# Mutating a minibinder against a bacterial histidine phosphatase family protein

The target is a bacterial histidine phosphatase family protein.

Target sequence: MKELILVRHAKSSWKDPTLSDHERPLNKRGKRDAPEMGERLARSGYNPDLIVSSSAVRSLDTARTIAGKLGYPRESIVVEQRLFHAGVAELLHVIRGVDDSVDILMLFGHNPGLTDLANHLGPREIFNMPTCAVLHLRFQGDTWSTVGDVPGDEVIYDYPKRAVQ

Starting binder: GPTLYEIAANPRLANEAIEEAYEEAKRRIRAGEVEVNNAGTLEFFKAYFGLEDEDLDEGSEEGRHLSDFLENFVEYFRQKWNQ

Predicted complex (target, then binder):
């Protein structure tokens, strides 16, 4: 059994447009949403074996905030440059390379790649994962190398505000 | 036709608008008219959609949707341009 938890980073700031895209921080809403979503995950008993995050400041800050709520050591977060604006192929490459001793992987990244990956792996169509959305998929296999060969099962799809669609 | 706010609030319409804006951004960058950085991307987005900084203020529901629309545009742009 392998469990994949996809998290889109919380809302970023445009207050300083002279920063590089990689350096853009969370805005006020993002700084509120990340701990709120972390608290929801903690109350649901989430205990990931591995957290991997894009190197982007906004992604890593989201990951660090949520990890803190889960009691996951900040220094154990794996920073993976290849997740920075990764598409489906790159995301799968990273996921499929995870050590098989890991059963529960939490991965922080960006759209459109995360939404596209969710649609590739999952049982339902998502037009757009909003910022700080959490999608939890479960796969029956014992290895990460086979993730995506068969659709996963949706355990949870949650986000800071459920807008009427 | 729908207003920009209605487009931004509807994921399908927003995705279509983002794709069209990206193709125009690409043309202008290749022509040397737009810089490929955060300032240039922000200025392109505002000019293309007819927006000012006040329109992106998250203090209103409209501003929040437009701010999310900008975030989604930039992430789409960065993935496609950097690949």

All structures and binding outcomes here are computer predictions, not measurements.

## 1. R to H at position 12

Binder R12, in helix 2, lies against target F127. With histidine here, computed binding goes down sharply. The mutant cannot be placed reliably on the target; perhaps the short ring fails to reproduce arginine's long contact with F127.

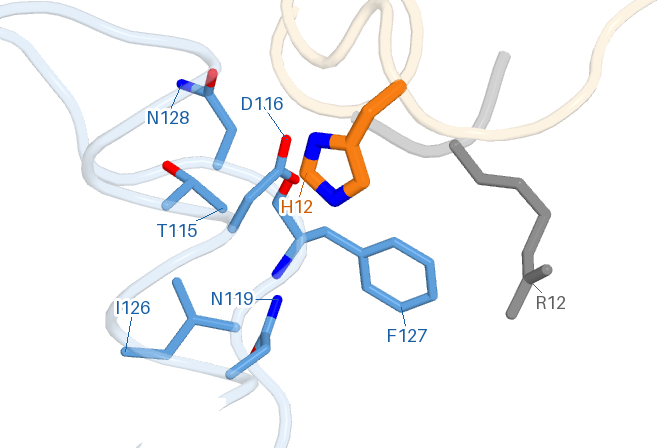
R to H at position 12, overlaid on the parent's pose near target F127 and N128, with the old side chain gray, the new one orange and target residues blue. Only one of the repeated predictions is pictured each time, with dashes for its possible hydrogen bonds; the description keeps to bonds found in a majority of the models.

## 2. E to L at position 75

In helix 4, binder E75 forms salt bridges with target R8 and R58, hydrogen-bonds to H9, H110 and the N111 backbone, and rests against H9 and H85. Predicted affinity decreases steeply with leucine. No dependable pose emerges, probably because a hydrocarbon cannot satisfy this basic, polar pocket.

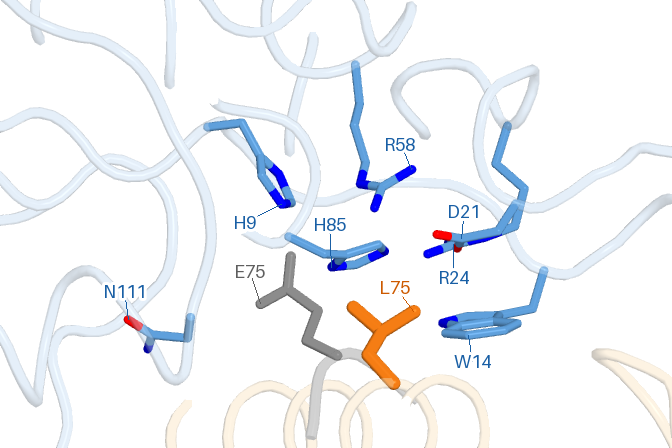
E to L at position 75, with target H9, R58, H85 and N111.

## 3. N to S at position 72

Binder N72, a turn earlier on helix 4, hydrogen-bonds to target R8. Serine brings a large decrease in predicted affinity. The binding mode becomes uncertain, suggesting that a small hydroxyl is a poor substitute for the amide beside R8.

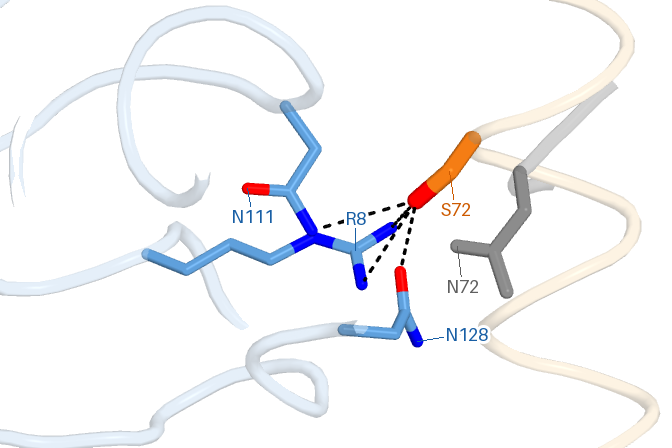
N to S at position 72, with target R8, N111 and N128.

## 4. S to Y at position 67

Binder S67, also on helix 4, makes a hydrogen bond with target K11. Computed binding goes far down for the tyrosine mutant. Its placement is unresolved, though the ring may simply be too bulky beside the target's K11 loop.

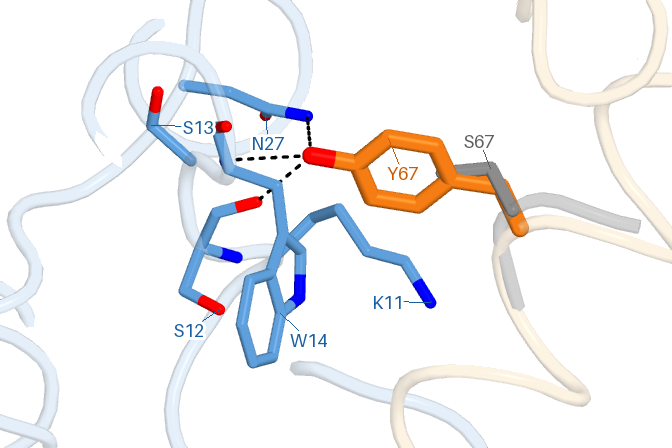
S to Y at position 67, with target K11, S12, W14 and N27.

## 5. N to D at position 72

The amide that hydrogen-bonds to target R8 now becomes a carboxylate. Predicted affinity increases, and this mutant becomes the parent. Binder D72 forms a salt bridge with R8, while E75 gains contact with target H110. Aspartate keeps asparagine's shape and adds a complementary charge, which likely explains the gain.

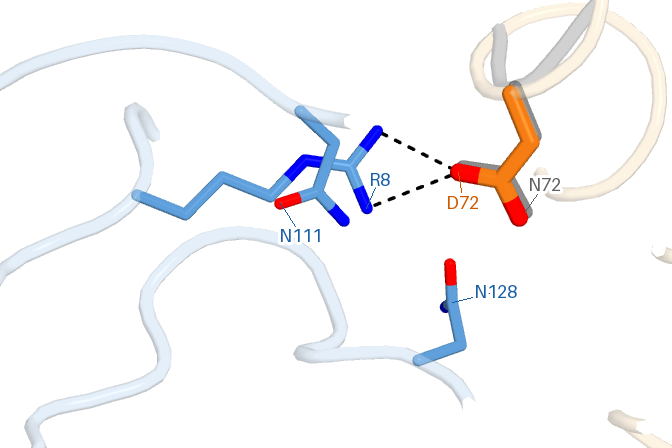
N to D at position 72, with target R8, N111 and N128.

## 6. R to I at position 64

Binder R64, in helix 4, lies against target R29, bringing like charges together. With isoleucine, computed binding goes down heavily. There is no trustworthy pose to explain why. Any relief from repulsion may be outweighed by lost contact, or by isoleucine's poorer fit in a helix.

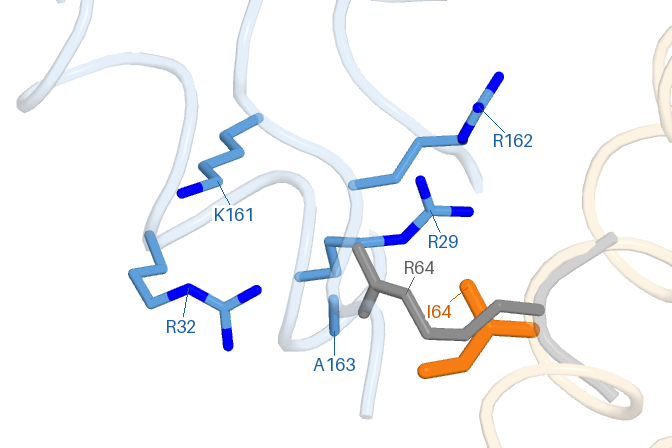
R to I at position 64, overlaid on the parent's pose near target R29, R32 and R162.

## 7. N to R at position 38

From helix 3, binder N38 nestles against target W14, D21 and R24 and hydrogen-bonds to the backbone of L19 and S20. A large decrease in predicted affinity follows the mutation. The complex is poorly defined; arginine is probably too long for those backbone bonds and may be repelled by R24.

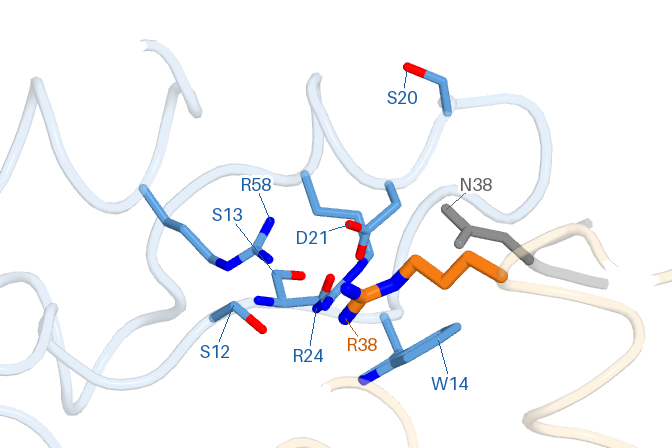
N to R at position 38, overlaid on the parent's pose near target W14, S20, D21 and R24.

## 8. P to Y at position 11

Binder P11, in helix 2, only grazes target F127 and N128. Tyrosine sends computed binding far down. Y11 finds no lasting partner, and binder N15 loses its hydrogen bond to the F127 backbone, E75 its hydrogen bond to H110, and N38 its contact with D21. New contacts, including a salt bridge from binder R78 to target D21, do not compensate. Proline may help set how helix 2 meets the target.

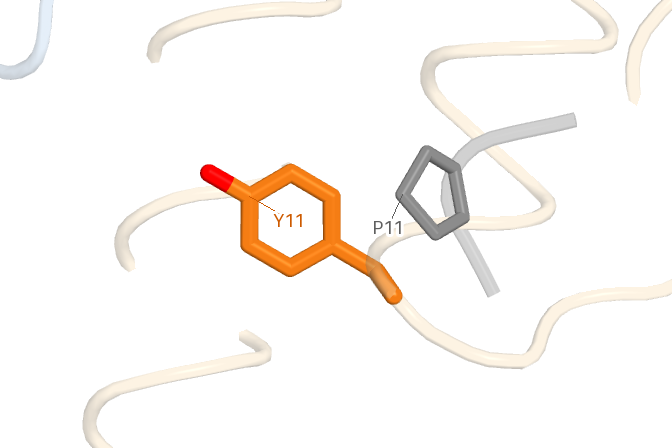
P to Y at position 11, with the old binder overlaid on the new pose and no target residue close enough to draw.

## 9. E to A at position 75

Alanine removes the binder carboxylate held by target R8, R58, H9 and H110. Predicted affinity decreases drastically. The mutant has no settled pose. Since both a small and a large nonpolar residue fare badly, the missing acid is a likelier cause than crowding.

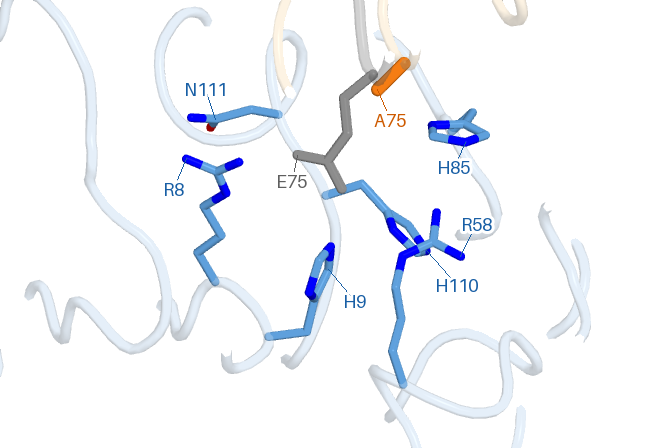
E to A at position 75, with target R8, H9, R58 and H110.

## 10. E to K at position 75

This mutation reverses the charge that pairs with target R8 and R58. Computed binding again goes down sharply. No reliable complex is predicted, consistent with a pocket suited to an anion: lysine gives up the salt bridges and would face positive charges instead.

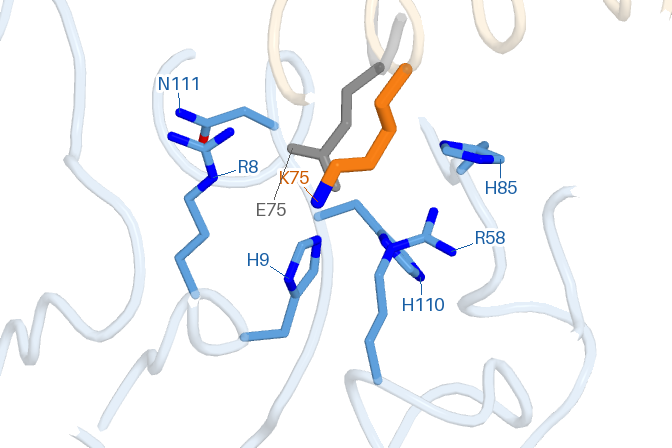
E to K at position 75, overlaid on the parent's pose near target R8, R58 and H110.

## 11. R to Y at position 78

Binder R78, late in helix 4, rests against target D21 and H85. Computed binding goes up with tyrosine, and the mutant is carried forward as the parent. Y78 touches the same residues, while neighbouring Q79 moves its hydrogen bond from the target's G113 backbone to that of A86. The contacts leave the cause open, but a neutral, rigid ring may suit the rim of a basic pocket better than arginine does.

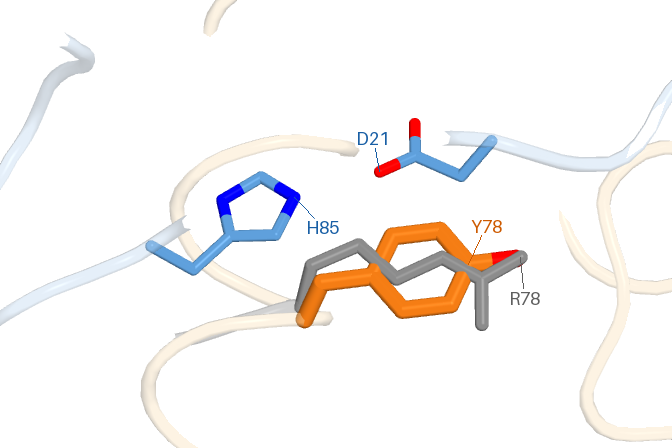
R to Y at position 78, with target D21 and H85.

## 12. D to S at position 72

The parent's D72 makes a salt bridge with target R8. On changing it to serine, predicted affinity decreases greatly. S72 hydrogen-bonds to R8, N111 and N128, and binder A14 and D68 gain contacts with target F127 and K11, respectively. However, binder R12 and N15 lose their hold on F127, and N38 leaves D21. Serine also fared badly against uncharged asparagine, so both length and charge probably matter.

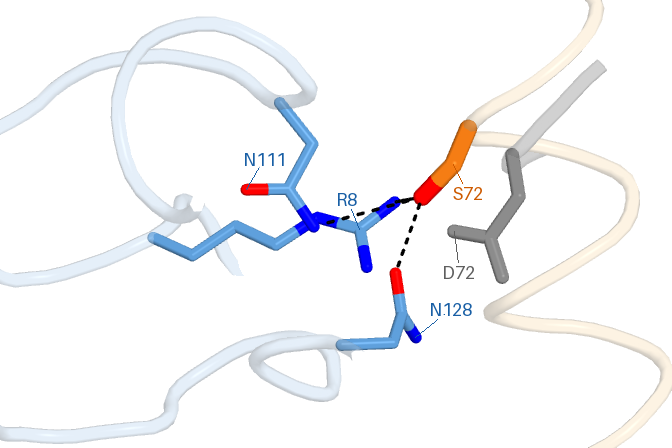
D to S at position 72, with target R8, N111 and N128.

## 13. E to M at position 61

Binder E61, early in helix 4, has no persistent target contact. Predicted affinity is essentially unchanged with methionine, and the parent stays. M61 merely brushes V164 at the target's C-terminus, probably too peripheral a contact to matter.

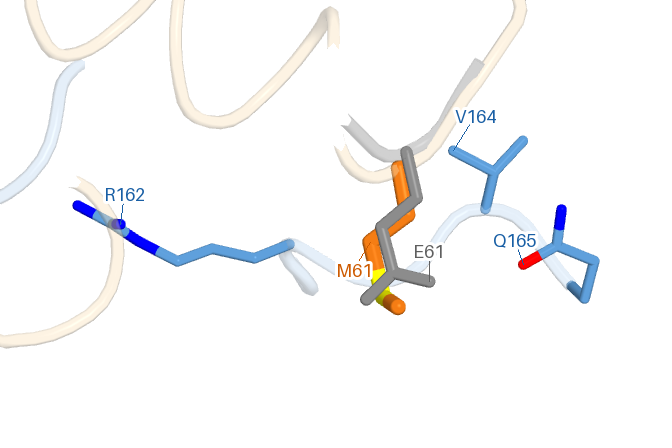
E to M at position 61, with target R162, V164 and Q165.

## 14. A to M at position 39

Binder A39, in helix 3, shares a backbone-to-backbone hydrogen bond with target P17. Computed binding holds about level, so methionine is not adopted. The bond survives, as it needs no particular side chain. M39 also leans on P17, but binder N38 loses contact with target R24, and these changes may cancel.

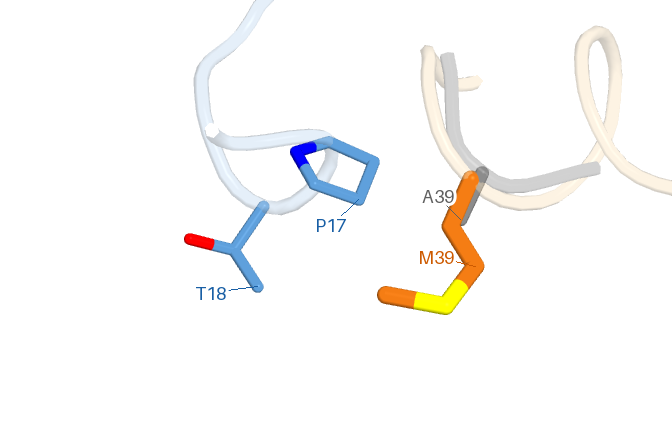
A to M at position 39, with target P17 and T18.

## 15. D to G at position 68

On helix 4, binder D68 forms a salt bridge with target R29. Glycine makes computed binding go down. G68 only skims target K11; the lost charge pair and a more flexible helix could both contribute.

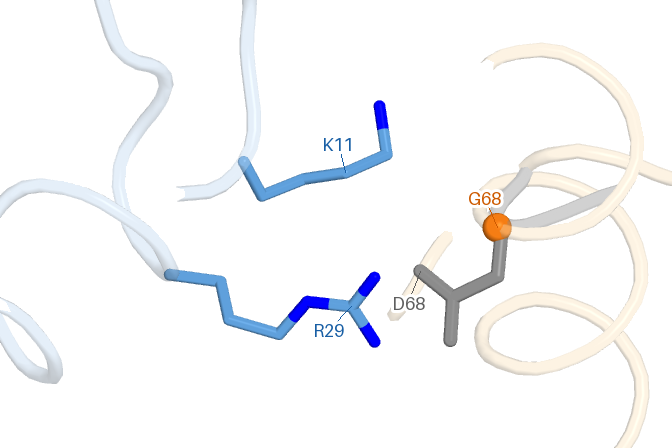
D to G at position 68, with target K11 and R29.

## What the target wants

The best design is mutant 11, carrying N to D at position 72 and R to Y at position 78. Its predicted affinity is far above the starting binder's, and its interface is confidently modelled.

Final binder: GPTLYEIAANPRLANEAIEEAYEEAKRRIRAGEVEVNNAGTLEFFKAYFGLEDEDLDEGSEEGRHLSDFLEDFVEYFYQKWNQ

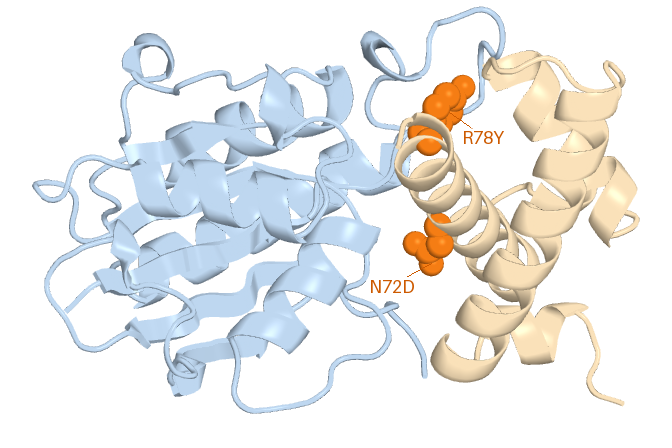
The final complex, with the target pale blue, the binder pale orange and the mutated side chains as orange spheres.

The predictions favor an acidic face on binder helix 4. E75 sits among target R8, R58, H9 and H110, D72 also pairs with R8, and D68 pairs with R29. Beside the pocket, tyrosine at 78 is preferred to arginine against D21 and H85. Binder E71 and E58 pair with target K11 and R29, and L42, L70 and V74 give W14 a nonpolar surface, although these positions were not varied.

Around this core, the predictions favor keeping compact polar side chains at binder 38 and 67, P11 and R12 against target F127, and R64 despite its like-charged neighbour. Positions 39 and 61 accept methionine without gain. The changes to avoid are nonpolar or positive residues at 75, serine at 72, glycine at 68, and long or bulky residues at 11, 38 and 67.